The target is an archaeal DUF5678 domain-containing protein.

Target sequence: MASCIIDEKTALNQLKSYGKNTSWCNNNERKIREEYGGKYIAVYGGKCIDSDDDVDKLYEKLRNQNIDVRKVLVKYIPPSNLIWIL

Starting minibinder sequence: SFLELFRRLESASPDEFREIATEFFREIQRSAASKGGRARELVSEFEETFRDFLDTFRHIAGKKGIKDVMEQILHPLKIFIAILMNA

Co-folded model of the target and the binder:
Amino acid sequence: MASCIIDEKTALNQLKSYGKNTSWCNNNERKIREEYGGKYIAVYGGKCIDSDDDVDKLYEKLRNQNIDVRKVLVKYIPPSNLIWIL
Amino acid sequence: SFLELFRRLESASPDEFREIATEFFREIQRSAASKGGRARELVSEFEETFRDFLDTFRHIAGKKGIKDVMEQILHPLKIFIAILMNA
């Protein structure tokens, strides 16, 4: 496994960070749908840090902010009425 | 078998990536269940995040951003492998 050498504490902290982002999305589902429906959002540090309707532009903006995109949760937010179709 | 799955995932075309990544995560789940304890809890807590990444991947298939989503999926999988192999 090339490039998998990291200390255990760092690895655990990164996994917990992913969980914080997911928890924020779950706890704010209605607000996120209302504000960001039909867009991609970037979630980091337990909050939405950017959004765009074009995923390529979103990634470009994150890189221009010197954000390590590997640590970010990028998620497509369906328009609110599509959730009930599932 | 993690090494074989990882090699397949690294060489996968975008059309193959979702299926191989799903298989890889299932193997991580099995290994974590066998070890139990904290490893099982961490993998269980990550499952929803993994599904979100795959949903995004499916939505952008054939677009330029596909490589970025592939990397975002690969990174945590590497972390889990490191944890499971060193535990």

Every structure and outcome here comes from computation, and none from experiment.

What does I60→D/K78→T do to the starting binder? I60, in its third helix, rests against the target's Y40 and V55, while K78, in its fourth, only grazes the target's S3 and C4. Predicted affinity is far lower. No reliable bound arrangement emerges, so there are no new contacts to read, but a carboxylate is probably costly on that nonpolar patch.

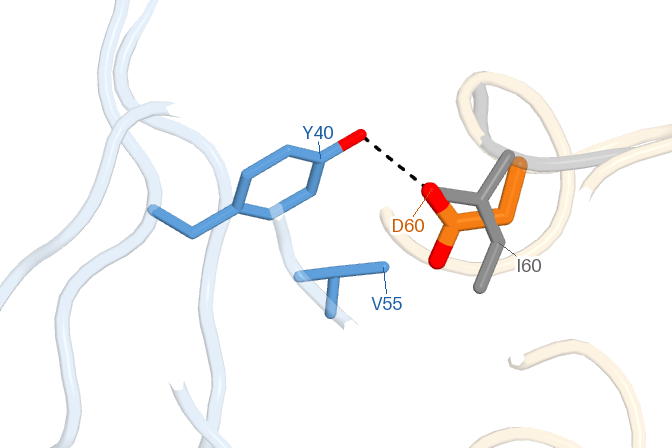
I60→D by the target's Y40 and V55, with the old side chain gray, the new one orange and target residues blue. Each close-up shows one of several predicted models, with close polar atoms joined by dashes; the text goes by what most predictions agree on, which may be fewer bonds.

How does G65→L/F80→L fare? In the fourth helix, G65 makes a backbone hydrogen bond to the target's D56, and F80 lies against the target's L15. The mutant scores below the start. L80 still meets L15, and L65 reaches the target's V55, D56 and Y59 but loses the hydrogen bond. Leucine may be too bulky for so close an approach.

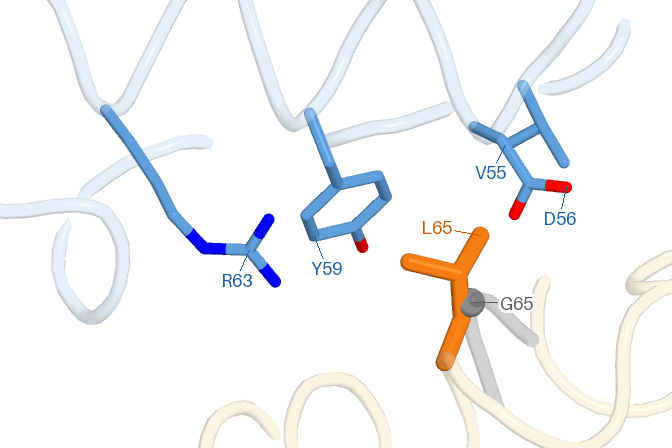
G65→L with the target's V55, D56, Y59 and R63.

What about I60→V/G65→A, at the positions facing the target's Y40 and V55 and bonding to its D56? This mutant is predicted to bind far better and becomes the running best. A65 keeps the backbone bond while adding contact with the target's V55 and Y59. V60 retains V55, and the binder's H59 takes up Y40. Small nonpolar side chains plausibly let the helices settle snugly, though neither edit can be credited alone.

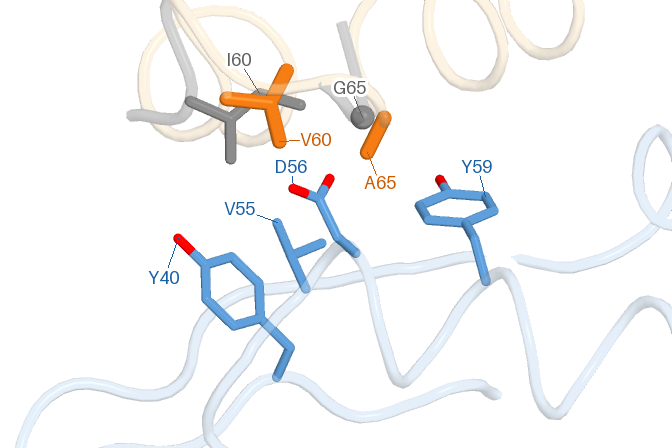
G65→A and I60→V with the target's Y40, V55, D56 and Y59.

Does F53→M/I83→R change anything? F53, in the third helix, touches the target's Y18 and L73, and I83, in the fourth, its A11. Predicted binding is about the same, so the running best stands. M53 hardly reaches L73, while R83 forms a salt bridge with the target's E8. A gain and a loss may be cancelling.

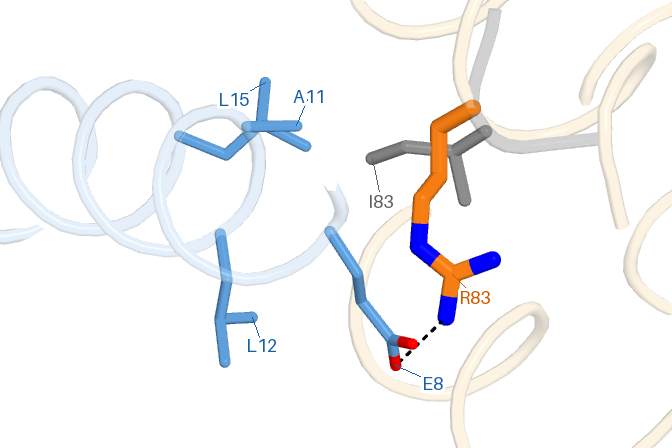
I83→R with the target's E8, A11, L12 and L15.

Where does F46→L/K63→R lead? F46, in the third helix, sits against the target's Y18, and K63, in the loop after that helix, against its V55. Predicted binding is reduced. L46 contacts the target's L15 and Y18, and R63 forms salt bridges with its D54 and D56, but the binder's H59 loses its backbone bond to the target's Y40. Exposed salt bridges compete with water and may not repay that disturbance.

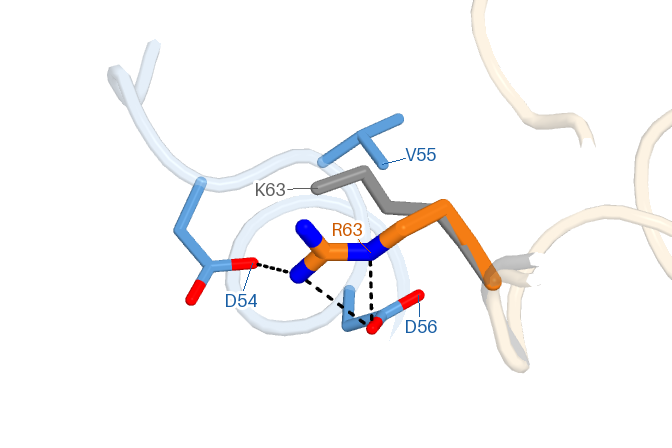
K63→R with the target's D54, V55 and D56.

What happens with K64→P/H75→Y? K64 opens the fourth helix, touching the target's D56 and hydrogen bonding to it through the backbone, and H75 leans on the target's R70. The pair is computed to be favorable and joins the running best. P64 stays against D56 without the bond, and Y75 stays against R70. The contacts explain little, although proline often suits a helix's first turn and tyrosine offers arginine a broader ring.

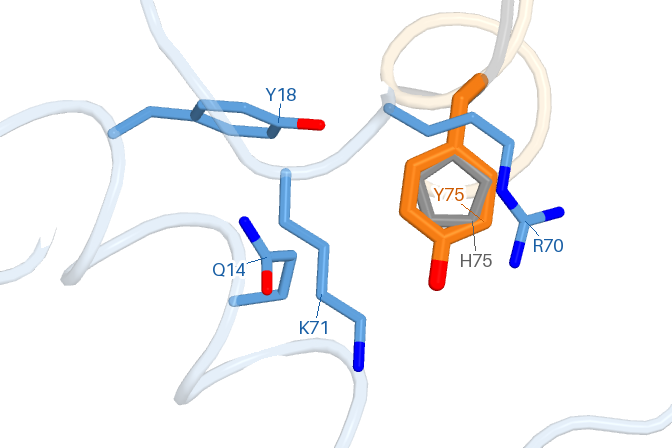
H75→Y with the target's Q14, Y18, R70 and K71.

How does the interface take Q72→R/A82→M? In the fourth helix, Q72 hydrogen bonds to the target's Y59 and to the backbone of its V69 and V72, while A82 just brushes the target's I6. The mutant scores far below the running best. M82 gains firmer contact with I6, and R72 keeps the bond to Y59 but loses those to the backbone. Glutamine's amide both donates and accepts hydrogen bonds, a combination arginine probably cannot replace here.

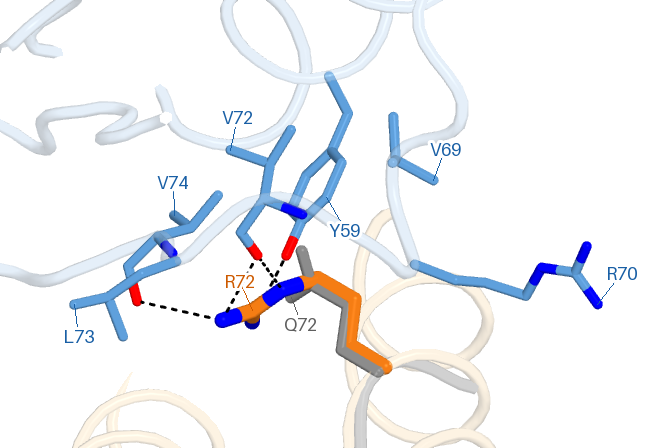
Q72→R with the target's Y59, V69, R70, V72, L73 and V74.

What follows from D68→P/P76→K, both within the fourth helix? D68 touches the target's Y59 and forms a salt bridge with its R63, and P76 rests on its Y18. Predicted affinity falls sharply. K76 hydrogen bonds to Y18 and the backbone of the target's R70, while P68 keeps Y59 but loses the bridge. Moving a proline may distort the helix, and lysine may sit poorly in a tight spot.

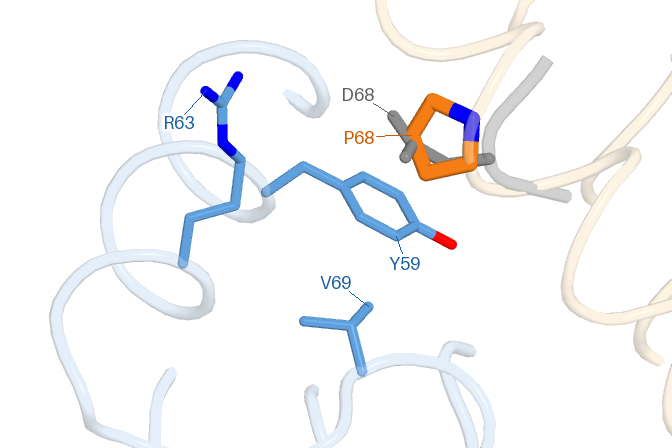
D68→P with the target's Y59, R63 and V69.

What of H59→R/A82→V? H59, late in the third helix, touches the target's Y76 and has a backbone hydrogen bond with its Y40, while A82 skims its I6. Predicted binding is improved, and both edits are carried forward. R59 keeps Y76 but not the bond. V82 meets the target's A11, and the binder's I83 extends to the target's L12 and L15. Fuller nonpolar contact with this target helix is a plausible reason.

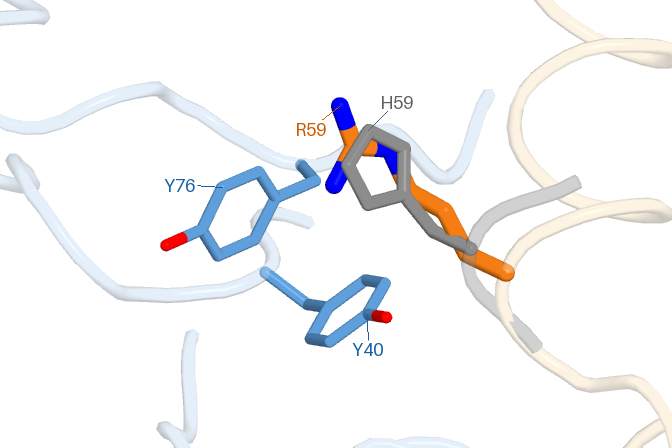
H59→R with the target's Y40 and Y76.

How much does T49→A/K63→I matter? T49, in the third helix, hydrogen bonds to the target's T22, and K63 now only skirts its V55 and D56. The mutant is predicted to bind far worse. A49 has only faint contact with the target's T22 and L73, and I63 finds no lasting partner. The missing hydroxyl is a likely contributor.

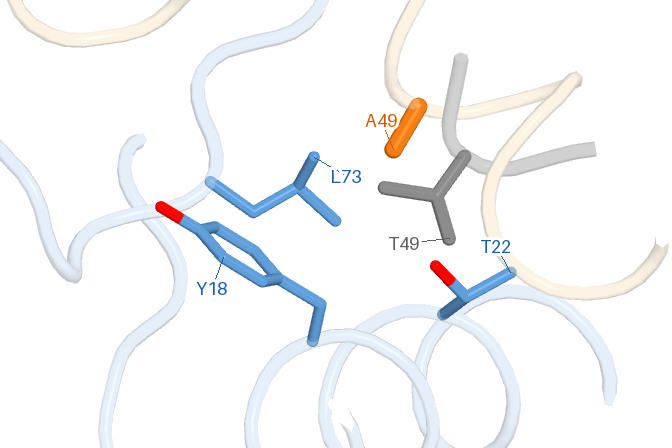
T49→A with the target's Y18, T22 and L73.

What comes of R59→L/K63→Y? R59 lies along the target's Y76, and K63 lightly touches its V55 and D56. Predicted affinity is essentially unchanged, and neither edit is kept. L59 still covers Y76, and Y63 rests against D56. Position 59 therefore seems to need a side chain against the ring more than it needs a charge.

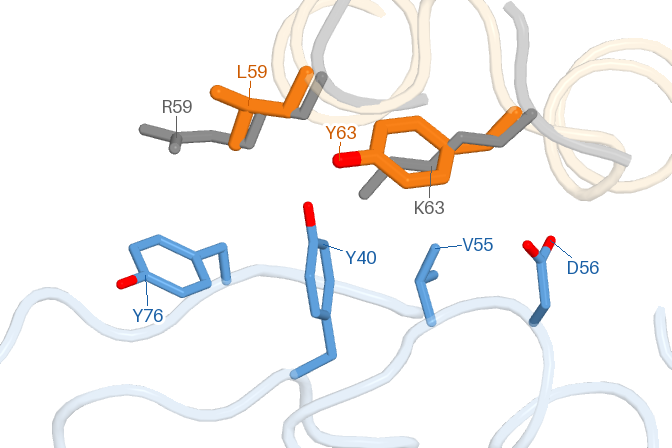
R59→L and K63→Y with the target's Y40, V55, D56 and Y76.

And T49→M/F80→H, replacing the hydrogen bond partner of the target's T22 and the ring against its L15? The pair is computed to be strongly unfavorable. M49 gives up the bond and contacts the target's Y18, which the binder's F53 no longer reaches, and H80 scarcely meets L15. Either loss could contribute.

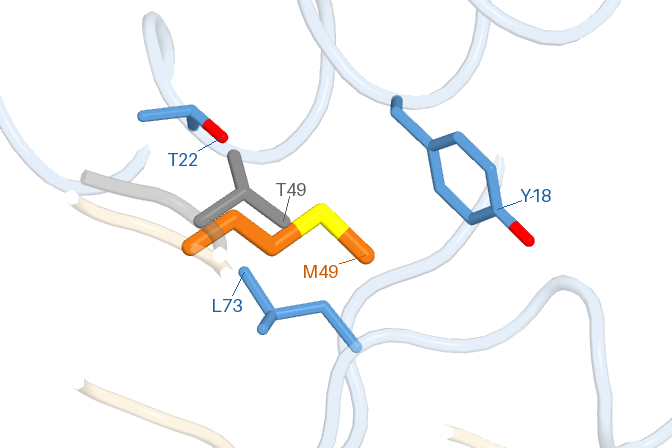
T49→M with the target's Y18, T22 and L73.

What is the effect of E48→F/V69→A? E48, in the third helix, touches the target's T22 and hydrogen bonds to its N26, while V69, in the fourth, contacts its Y59. The mutant scores level with the running best, which stays. F48 and A69 only graze T22 and Y59 respectively, and the N26 bond is gone. These contacts appear dispensable, or else small gains nearby offset them.

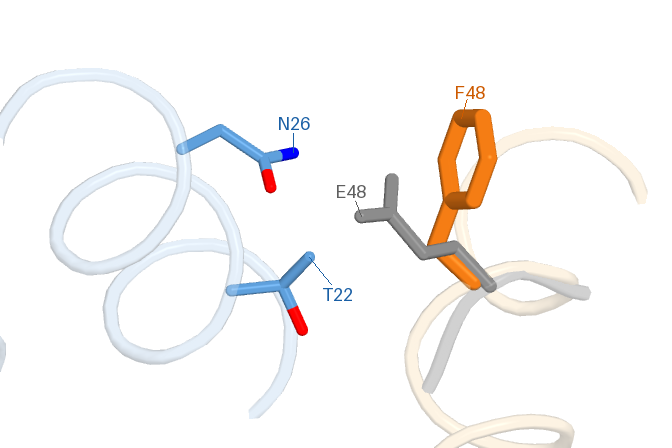
E48→F with the target's T22 and N26.

How does T49→S/Q72→Y compare? T49 bonds to the target's T22, and Q72 to its Y59 and the backbone of its V69 and V72. Predicted affinity is lower. S49 preserves its bond, but Y72 trades its hydrogen bonds for contact with the target's Y18, V72 and L73, and the binder's F53 loses Y18 and L73. As with arginine, the likely trouble is the loss of glutamine's hold on the backbone.

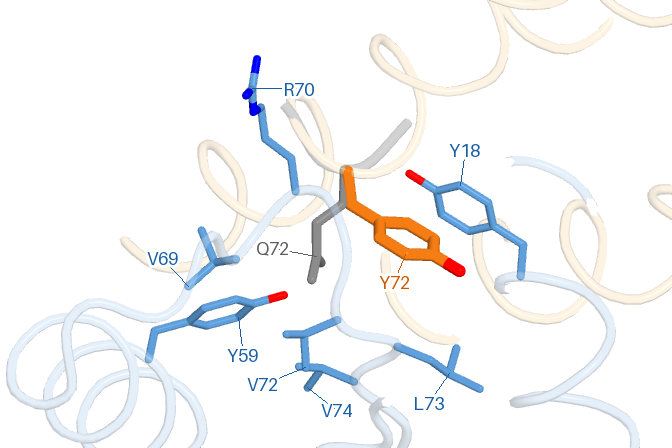
Q72→Y with the target's Y18, Y59, V69, R70, V72, L73 and V74.

What does D68→Y/N86→Y bring? D68 touches the target's Y59 and pairs with its R63, and N86, at the end of the fourth helix, touches its E8. Predicted binding is little changed, so the edits are dropped. Y86 stays by E8, while Y68 lies against Y59 and R63 and hydrogen bonds to the latter. Tyrosine can apparently stand in for the salt bridge, so lost charge alone seems unlikely to explain the D68→P/P76→K result.

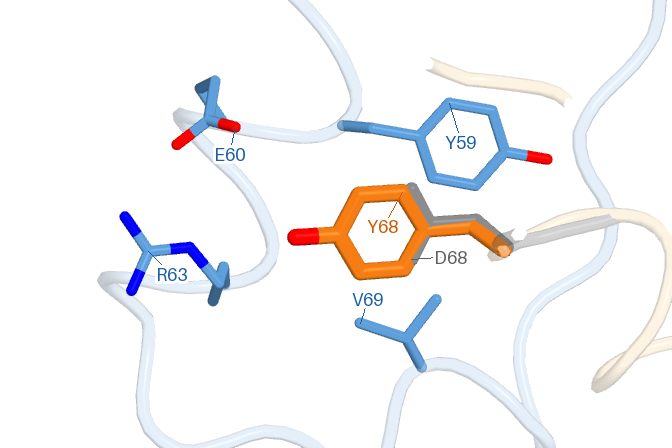
D68→Y with the target's Y59, E60, R63 and V69.

What about F6→I/F80→Q? F6, in the first helix, has no consistent contact with the target, and F80 sits against the target's L15. The mutant is predicted to bind about as well, and the running best holds. I6 of the binder also stays clear, and Q80 maintains contact with L15. An aromatic ring seems unnecessary here, which casts more suspicion on the partners of the earlier edits at 80.

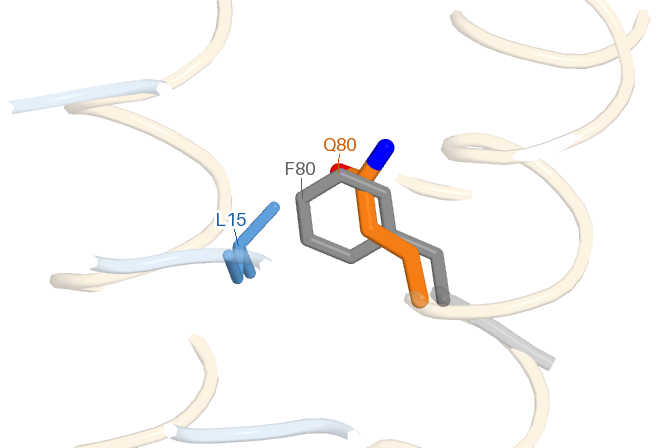
F80→Q with the target's L15.

How does the binder respond to T56→V/K63→Y? T56, in the third helix, touches the target's V74 and hydrogen bonds to its backbone, while K63 brushes its V55 and D56. Predicted binding is greatly reduced. The binder shifts, putting V56 against the target's K75 and Y63 against its Y76, P78 and L82. Valine resembles threonine without the hydroxyl, and Y63 was tolerated alongside L59, so the lost bond to the target's strand is the likelier cause.

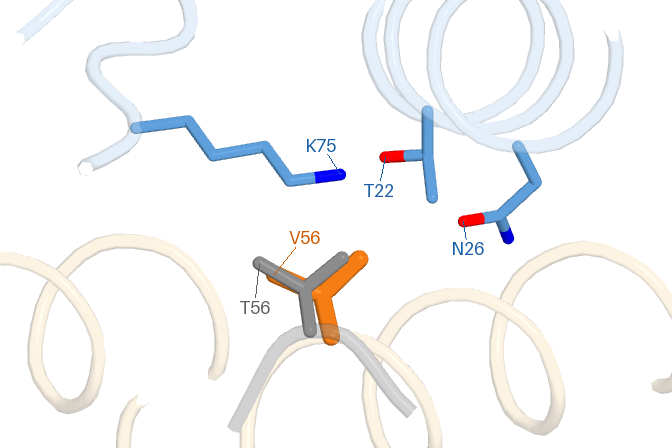
T56→V with the target's T22, N26 and K75, the old binder laid onto the new pose.

Where does E48→D/A65→R leave things? E48 meets the target's T22 and bonds to its N26, and A65 nestles among its V55, D56 and Y59, with a backbone bond to D56. The mutant scores far below the running best. D48 keeps the N26 bond, but R65 loses the backbone bond and brings its positive charge near the target's R63. Since position 48 tolerated phenylalanine, crowding and repulsion at 65 are the probable explanation.

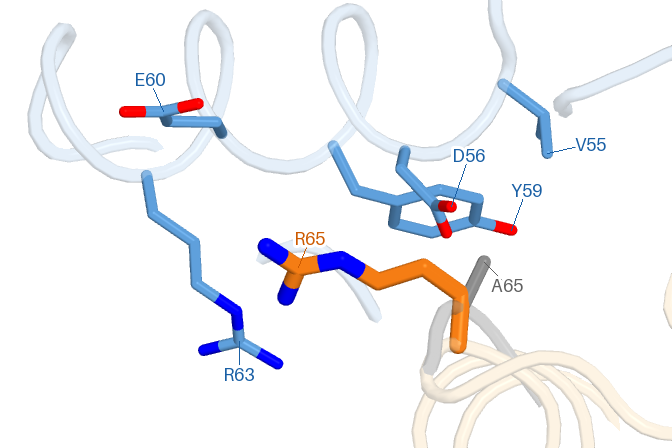
A65→R with the target's V55, D56, Y59, E60 and R63.

The best design overall carries H59→R/I60→V/K64→P/G65→A/H75→Y/A82→V and is predicted to bind far better than the start, with a confidently modelled interface.

Final sequence: SFLELFRRLESASPDEFREIATEFFREIQRSAASKGGRARELVSEFEETFRDFLDTFRRVAGKPAIKDVMEQILYPLKIFIVILMNA

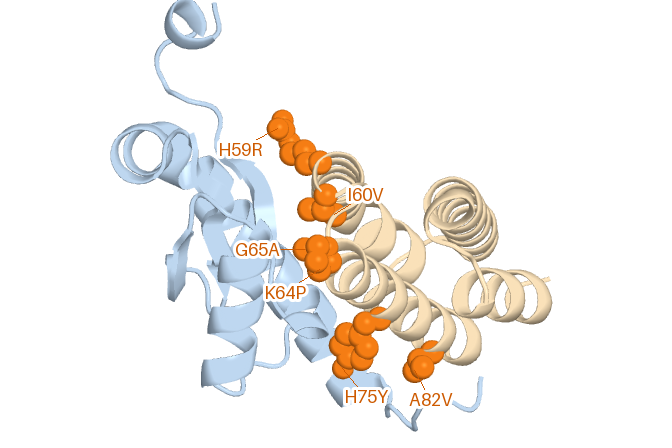
The final complex, with the target pale blue, the binder pale orange and side chains that differ from the start as orange spheres.

What, then, does this target want? With the caution that every edit came paired, the predictions favor a binder whose third and fourth helices keep a few precise hydrogen bonds: a hydroxyl at 49 for the target's T22, threonine at 56 for the backbone of its V74, and glutamine at 72 for its Y59 and the backbone of its V69 and V72. Around these they favor compact nonpolar residues, with valine at 60 and alanine at 65 against the target's V55, and the binder's I79, V82 and I83 along the target's A11 to L15. Proline at 64, tyrosine at 75 against the target's R70, and arginine or leucine at 59 against its Y76 also fit, while binder positions 48, 68 and 80 allow some variety. The predictions disfavor aspartate at 60, bulk or positive charge at 65, moving the proline from 76 to 68, and giving up those hydrogen bonds for more surface contact.